# Mutating a minibinder against Plesiocystis pacifica phosphoenolpyruvate carboxykinase

The target, phosphoenolpyruvate carboxykinase (possibly just one domain): MACGDAPASDSGTDEGEPADPDPTLETLAACDESDFGGTPFMGPSFDPETGELAVALPSSYVVATTAGWARPEAEHQEALGSASEEVSGVVFESPGLLGARFGGSEACGSARTLTLWESQEALMNFVWGEVHGGAMSLTDTTTLGWETTRWVESSAEPPTWDQARAALEDARAEP

The starting 64-residue binder: MSFEDKFLVGMARKSLERMLRGRSVSREVFEQIERIVRKVSRRNPEVKEELERLAERVRRRFFQ

The predicted pose of the binder on its target:
Amino acid sequence: MACGDAPASDSGTDEGEPADPDPTLETLAACDESDFGGTPFMGPSFDPETGELAVALPSSYVVATTAGWARPEAEHQEALGSASEEVSGVVFESPGLLGARFGGSEACGSARTLTLWESQEALMNFVWGEVHGGAMSLTDTTTLGWETTRWVESSAEPPTWDQARAALEDARAEP
Amino acid sequence: MSFEDKFLVGMARKSLERMLRGRSVSREVFEQIERIVRKVSRRNPEVKEELERLAERVRRRFFQ
């Protein structure tokens, strides 16, 4: 998602002062998500009621994670939330999905995804499909910033939210 | 309502409405959404009628 630029150079300031730039990803990610809530893992490998594995994960699978921070206006926060709900339904139709979970923090205006895929191809098909196009058009105007990363995992235990945050932090440090 | 339940209600509603606008529906995906509907309806009776009615409409249209 490519919405890290400041809003249009004229943000409505009448006094001729330049608009303040959007926060950096480092600043956004530093927000304490003390109120973070999340869904359990859901999808073909999981029991959606408990979030527990119902089918063993493959010896090698791909993890993708995304974090986005809404602009503070209520309309943008509502738009990000609604897009996240829409994306979540579409992801379960995606061939090759193993599981997905979603989370967010009202205090930080953040929304997060954590998805597990049989292969890089399965993930790429989802990324290039309908969800990517629709979500991208909304994130240009609805977020202060967003970040994503992916990795190959071999653990029998699915990744945690803390591991996803660490992966994003690592990716951010490698410009 | 918890973050989990609010999210799951919104997701289920949007998914079922999309299914009703479509031409075909994966049985596996629909059954997973039905499980989610039952879970959130047990915990939040106020959404039960809406969500179960939507799910029943999908079932009647595509799965009899």

The site on the target combines a helix running through Ser82 to Glu93, a strand at Phe102 to Gly104, and loops around Gly37 to Gly43, Pro48 and Glu49. The binder's first helix lies against the target helix and strand, while its second mostly meets the loops.

All structures and binding effects here are computed, not measured, and may be mistaken. Each mutant is built from and compared with the reference, the best design so far.

## 1. Phe7Asp/Lys14Thr

With Phe7Asp/Lys14Thr in place, the binder is predicted to fall far short of the reference. It cannot be placed reliably on the target. Phe7 had nestled among target Thr39, Ser84, Glu85, Ser88 and Phe102, and Lys14 had paired with target Glu85. Swapping a ring for a carboxylate while removing a positive charge probably suits this acidic helix poorly.

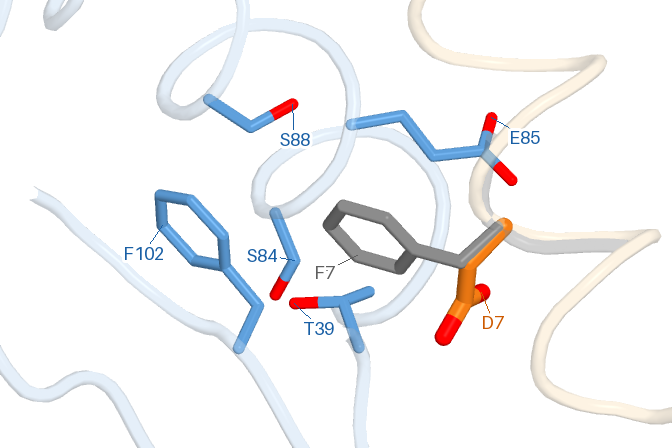
Phe7Asp laid onto the earlier pose near target Thr39, Ser84, Glu85, Ser88 and Phe102, with the old side chain gray, the new one orange and target residues blue. In every panel, a dashed line is a polar contact in that particular model; some don't hold up in repeat predictions, and the text doesn't count them.

## 2. Ala12Ser/Ser26Asn/Glu31Asp

Ala12Ser/Ser26Asn/Glu31Asp is a probable improvement, and becomes the reference. None of these positions contacts the target consistently, before or after. Elsewhere, binder Gln32 and Ile36 reach target Pro48, and Arg35 replaces Arg42 as the partner of target Glu49. Any benefit seems indirect and can't be assigned to one mutation.

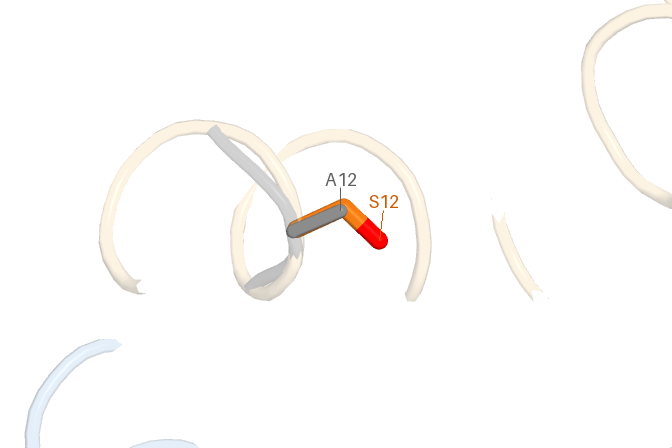
Ala12Ser, with no target residue near enough to draw.

## 3. Phe7Tyr/Gln32Val/Arg35Gln

With Phe7Tyr/Gln32Val/Arg35Gln, the binder is predicted to bind less tightly. Tyr7 keeps the ring's contacts and adds hydrogen bonds to target Ser84 and Ser88. However, Val32 gives up target Gly43 and Pro48, and Gln35 loses the salt bridges to target Asp47 and Glu49. Extra hydrogen bonds don't guarantee a gain, though the tyrosine's own effect is unknown.

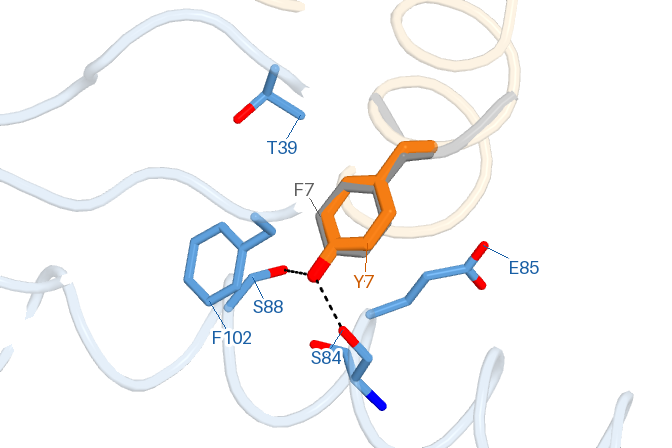
Phe7Tyr with target Thr39, Ser84, Glu85, Ser88 and Phe102.

## 4. Ser15Gln/Arg18Gln

For Ser15Gln/Arg18Gln, predicted binding deteriorates sharply. Gln15 rests more fully against target Gly89 than serine did, but Gln18 loses arginine's salt bridge to target Glu86 and finds no substitute. Losing reach and charge beside an acidic helix is a plausible cause.

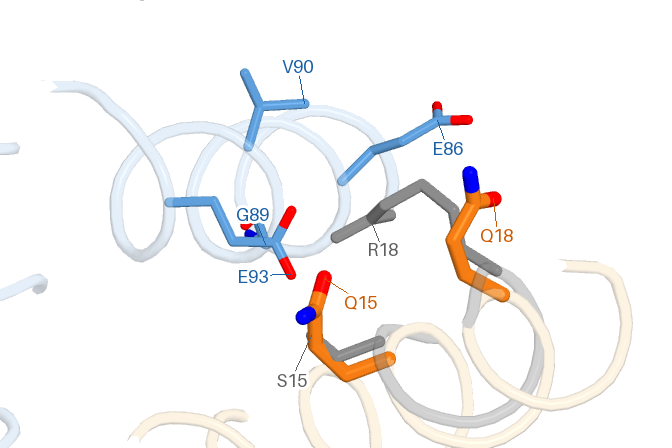
Arg18Gln and Ser15Gln with target Glu86, Gly89, Val90 and Glu93.

## 5. Met11Tyr/Arg35Asn

Met11Tyr/Arg35Asn gives a much looser binder in the prediction. Met11 spanned target Met42, Ser88 and Phe92, whereas Tyr11 trades Met42 for Gly89. Asn35 only grazes the loop where arginine made salt bridges, and binder Gln32 and Ile36 lose target Pro48. A rigid ring may fit worse than flexible methionine, but either mutation could be responsible.

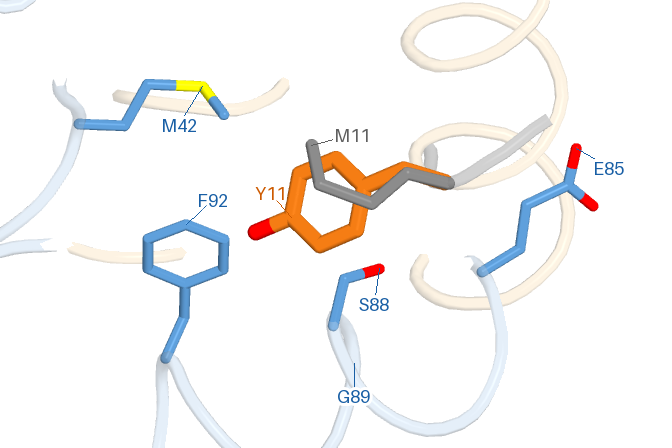
Met11Tyr with target Met42, Ser88, Gly89 and Phe92.

## 6. Phe3Met/Leu8Arg

Carrying Phe3Met/Leu8Arg, the binder is expected to underperform the reference badly. No dependable pose emerges. Phe3 had lain across target Gly37, Gly38, Gly103 and Gly104, whose exposed backbone suits a flat ring. Arg8 also brings charge to where leucine met target Thr39 and Met42, so both changes plausibly spoil the fit.

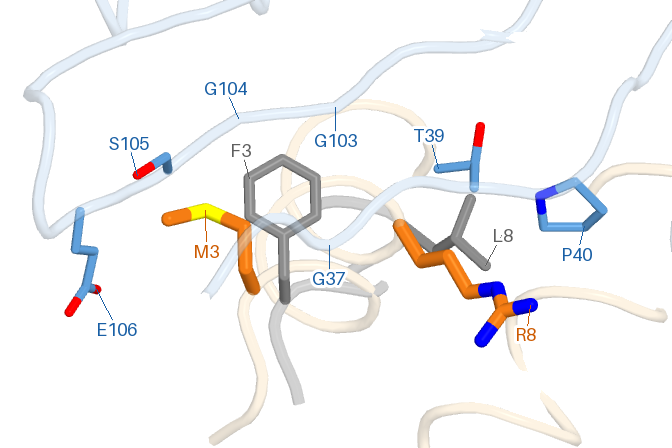
Phe3Met and Leu8Arg with target Gly37, Thr39, Pro40, Gly103 and Gly104.

## 7. Glu4Gln/Met11Leu/Gln32Ser

Glu4Gln/Met11Leu/Gln32Ser is a probable severe impairment. Its placement is too uncertain to read new contacts. Previously, Glu4 touched target Pro40, Met11 reached target Met42 and Phe92, and Gln32 hydrogen-bonded to the backbone of target Gly43. Branched leucine and short serine may lack the necessary reach.

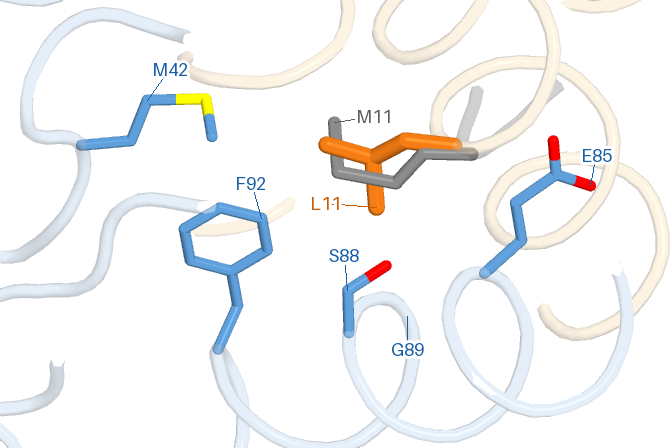
Met11Leu with target Met42, Ser88, Gly89 and Phe92.

## 8. Ser15Ala/Arg18Gln/Ile36Lys

With Ser15Ala/Arg18Gln/Ile36Lys, the binder is expected to hold the target far less tightly. Again the model finds no convincing pose. Ser15 only brushed target Gly89, so likelier culprits are losing Arg18, which paired with target Glu86, and putting a charge where Ile36 met nonpolar target Met42 and Pro48.

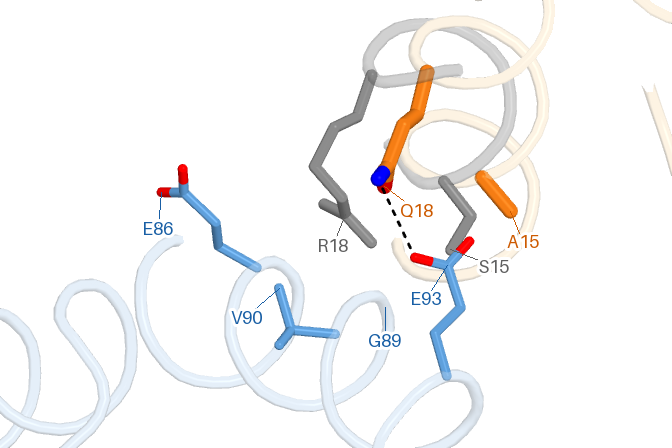
Arg18Gln and Ser15Ala with target Glu86, Gly89, Val90 and Glu93.

## 9. Glu28Ala/Arg35Ala

For Glu28Ala/Arg35Ala, predicted binding improves, making this the new reference. Position 28 has no lasting target contact either way. Ala35 keeps target Pro48 but drops the salt bridges to Asp47 and Glu49, and binder Arg42 picks up Glu49 again. Arg35 therefore looks dispensable, which casts doubt on its role in mutants 3 and 5. The contacts don't explain the gain, though alanine may favor the helix.

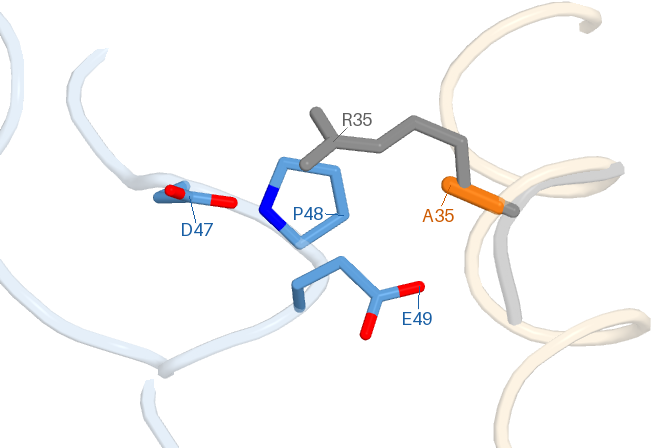
Arg35Ala with target Asp47, Pro48 and Glu49.

## 10. Lys14Leu/Val29Met/Ala35Glu

Lys14Leu/Val29Met/Ala35Glu yields a far weaker predicted binder. It has no trustworthy pose. Leu14 cannot keep the salt bridge to target Glu85, Met29 lengthens a residue already touching target Phe92 and Glu93, and Glu35 may be repelled by target Asp47 and Glu49.

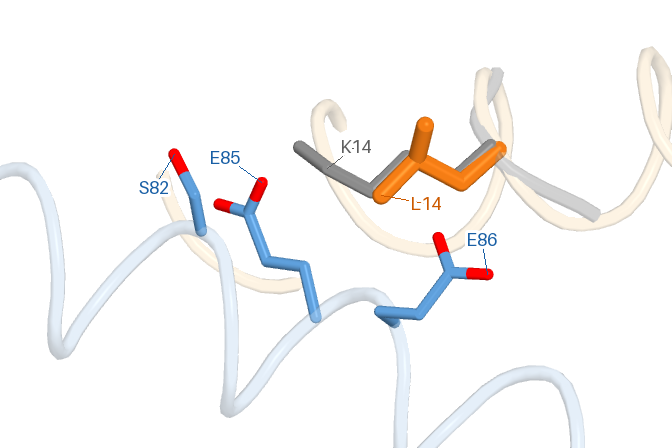
Lys14Leu with target Ser82, Glu85 and Glu86.

## 11. Arg57Met

With Arg57Met in place, the binder is predicted to roughly match the reference. Position 57 is on the third helix, and neither side chain engages the target, which fits the lack of effect. The reference keeps arginine.

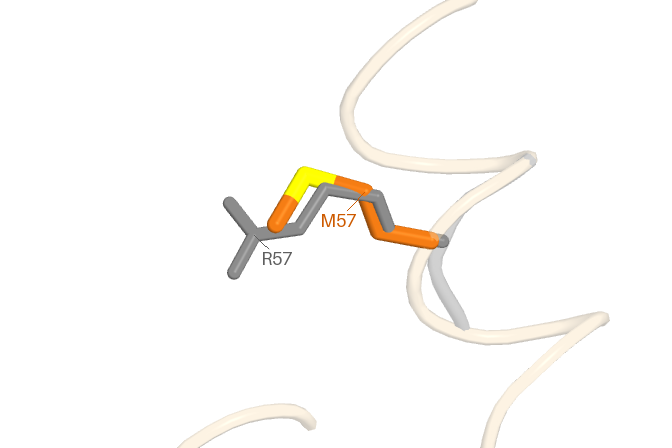
Arg57Met, with no target residue within drawing range.

## 12. Lys14Tyr/Arg18Leu

Lys14Tyr/Arg18Leu is a probable major setback. Tyr14 touches target Glu86 but loses the bridge to Glu85, and Leu18 abandons arginine's bridges to target Glu86 and Glu93. Removing both positive charges facing these glutamates likely explains the drop.

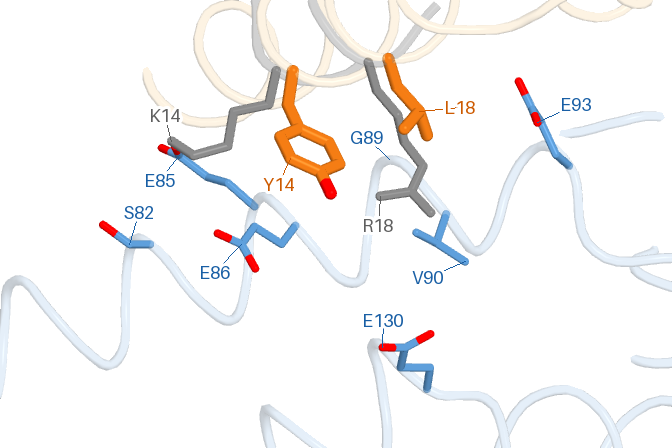
Lys14Tyr and Arg18Leu with target Ser82, Glu85, Glu86 and Glu93.

## 13. Gly10Ser/Lys14His

With Gly10Ser/Lys14His, modelled binding is less tight. Ser10 gains a hydrogen bond to target Glu85, while His14 still touches target Glu85 and Glu86 but forms no salt bridge. Binder Phe7 also loses target Ser84. Shorter, mostly neutral histidine seems a poor stand-in for lysine, even with the serine's new bond.

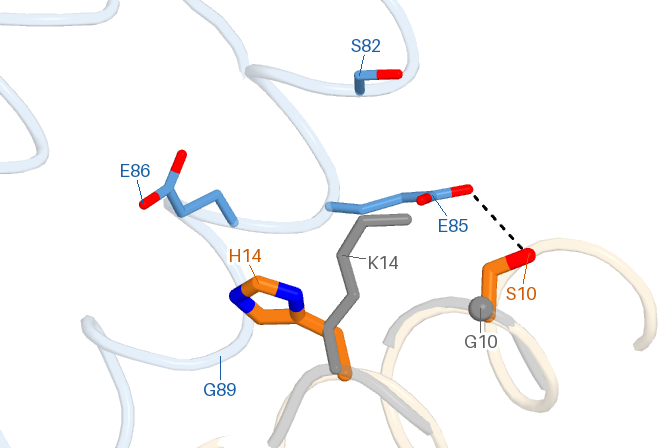
Lys14His and Gly10Ser with target Ser82, Glu85, Glu86 and Gly89.

## 14. Phe3Leu/Ile36Leu

For Phe3Leu/Ile36Leu, predicted binding falls steeply. Leu36 keeps target Met42, but Leu3 leaves target Gly37, Gly38 and Gly103 for Gly104, Ser105 and Glu106. Binder Glu4 loses target Pro40 as well. Alongside mutant 6, this suggests the glycine patch needs a ring, although neither mutant isolates position 3.

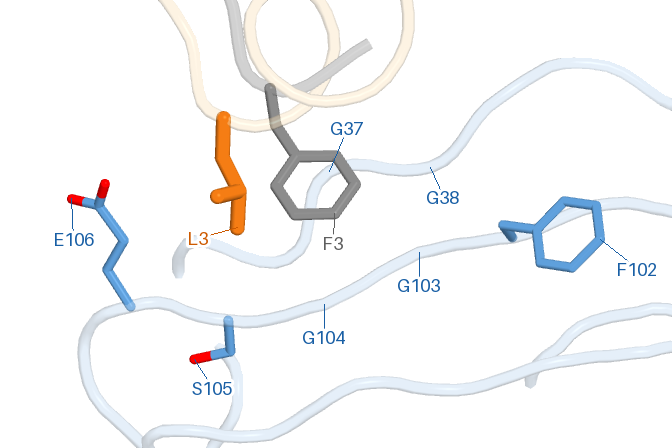
Phe3Leu with target Gly37, Gly38 and Phe102 through Glu106.

## 15. Lys6Tyr/Leu8Phe/Arg42Lys

Lys6Tyr/Leu8Phe/Arg42Lys makes a considerably looser binder, as modelled. Position 6 skims target Glu85 either way. Phe8 adds target Thr39 and Pro40 to leucine's contact with Met42, and Lys42 releases target Glu49, which binder Arg38 takes over. The contacts offer no clear explanation, though the larger ring might crowd the loop.

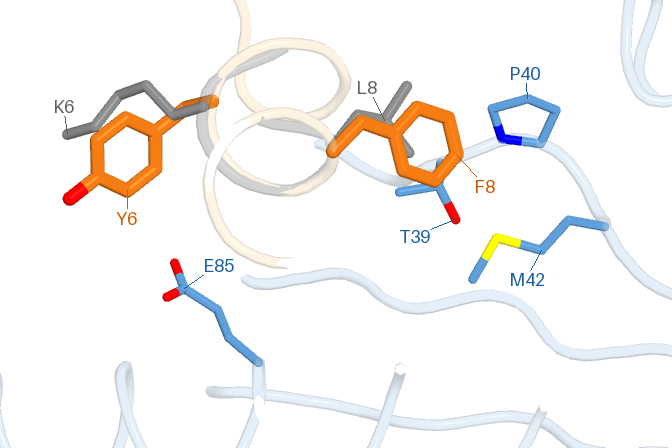
Leu8Phe and Lys6Tyr with target Thr39, Pro40, Met42 and Glu85.

## 16. Gln32Met

With Gln32Met in place, the binder is predicted to outbind the reference, and replaces it. Glutamine touched target Pro48 and hydrogen-bonded to the Gly43 backbone, whereas methionine settles against target Met42 and Phe92. This single mutation suggests that a long nonpolar side chain is worth more here than the hydrogen bond, and the valine and serine tried earlier are probably too short. Binder Lys14 also gains a hydrogen bond to target Ser82, while Arg18 loses its bridge to target Glu93.

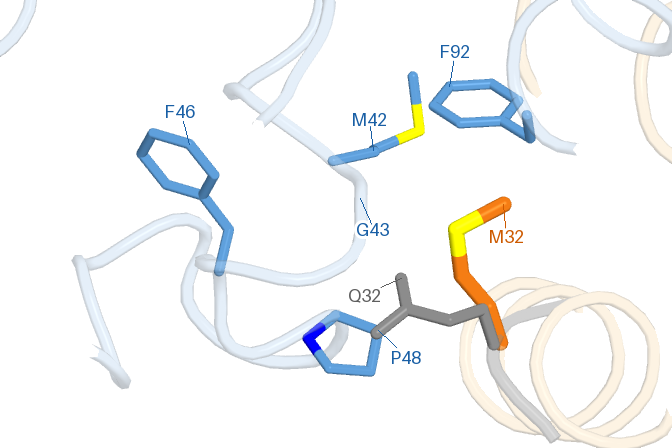
Gln32Met with target Met42, Gly43, Phe46, Pro48 and Phe92.

## 17. Phe3Tyr/Arg42Lys

Phe3Tyr/Arg42Lys is a probable wash, so the reference stands. Tyr3 covers the same target glycines and adds hydrogen bonds to the backbone of Gly103 and Gly104. Lys42 loses the bridge to target Glu49. The two changes could be cancelling, or both could be neutral.

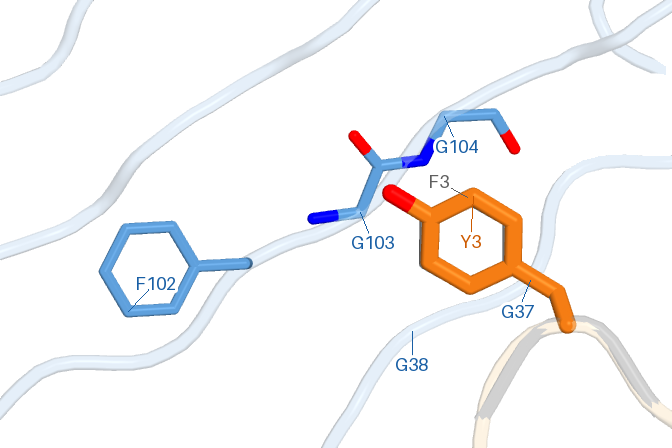
Phe3Tyr with target Gly37, Gly38, Phe102, Gly103 and Gly104.

## 18. Arg42Lys

With Arg42Lys alone, the binder is predicted to bind about as tightly, and the reference is unchanged. The bridge to target Glu49 disappears at no evident cost. That implies Tyr3 is roughly neutral too, and points to positions 6 or 8 for the drop in mutant 15.

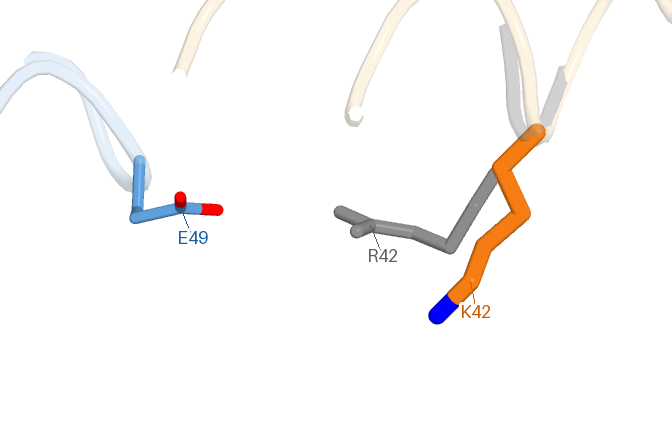
Arg42Lys with target Glu49.

## 19. Met11Val/Lys14Leu/Arg18Lys

For Met11Val/Lys14Leu/Arg18Lys, predicted binding deteriorates. Val11 loses target Met42 and scarcely reaches Ser88. Leu14 still touches target Glu85 but forfeits the salt bridge and the hydrogen bond to target Ser82, and Lys18 only brushes target Gly89. All three side chains are shorter, and each may contribute.

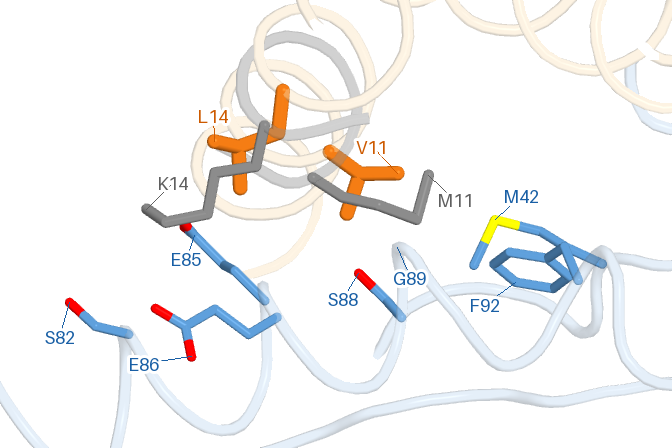
Lys14Leu and Met11Val with target Met42, Ser82, Glu85, Glu86 and Ser88.

## The best design and what the target wants

The best design is mutant 16, which carries Ala12Ser/Ser26Asn/Glu28Ala/Glu31Asp/Gln32Met/Arg35Ala and is predicted to bind far better than the start, with a confidently modelled interface.

Its sequence: MSFEDKFLVGMSRKSLERMLRGRSVNRAVFDMIEAIVRKVSRRNPEVKEELERLAERVRRRFFQ

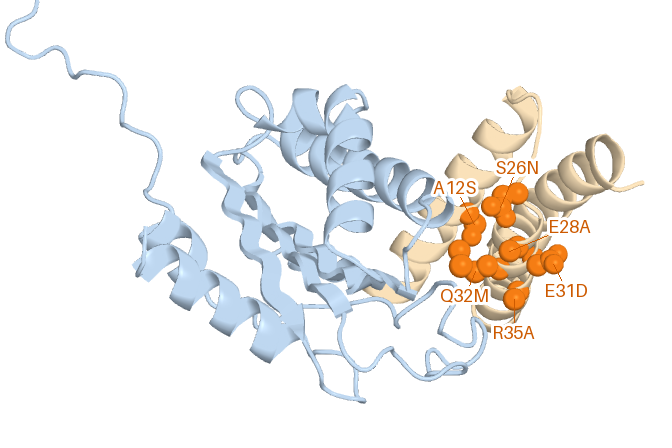
The final complex, with the target pale blue, the binder pale orange and side chains that differ from the start as orange spheres.

The predictions favor an aromatic ring at binder position 3, Phe or Tyr, over the target's glycine patch, and keeping Phe7 between target Thr39, Phe102 and the helix. Around target Met42 and Phe92 they favor nonpolar side chains: binder Leu8, Met11, Val29, Met32 and Ile36. Of these, only Met32 is tested alone.

Along the target's acidic helix, they favor Lys14 paired with Glu85, and Arg18. Every mutant replacing either is predicted to bind worse, though always with other changes, and Arg18 ends up against target Gly89 without a salt bridge. Bridges to target Asp47 and Glu49 look optional, so alanine serves at binder position 35.

The predictions argue against putting charge into the nonpolar contacts, shortening binder residues 11, 14 or 18, and trading the ring at 3 for an aliphatic side chain. Added hydrogen bonds are not, by themselves, a sign of a better design.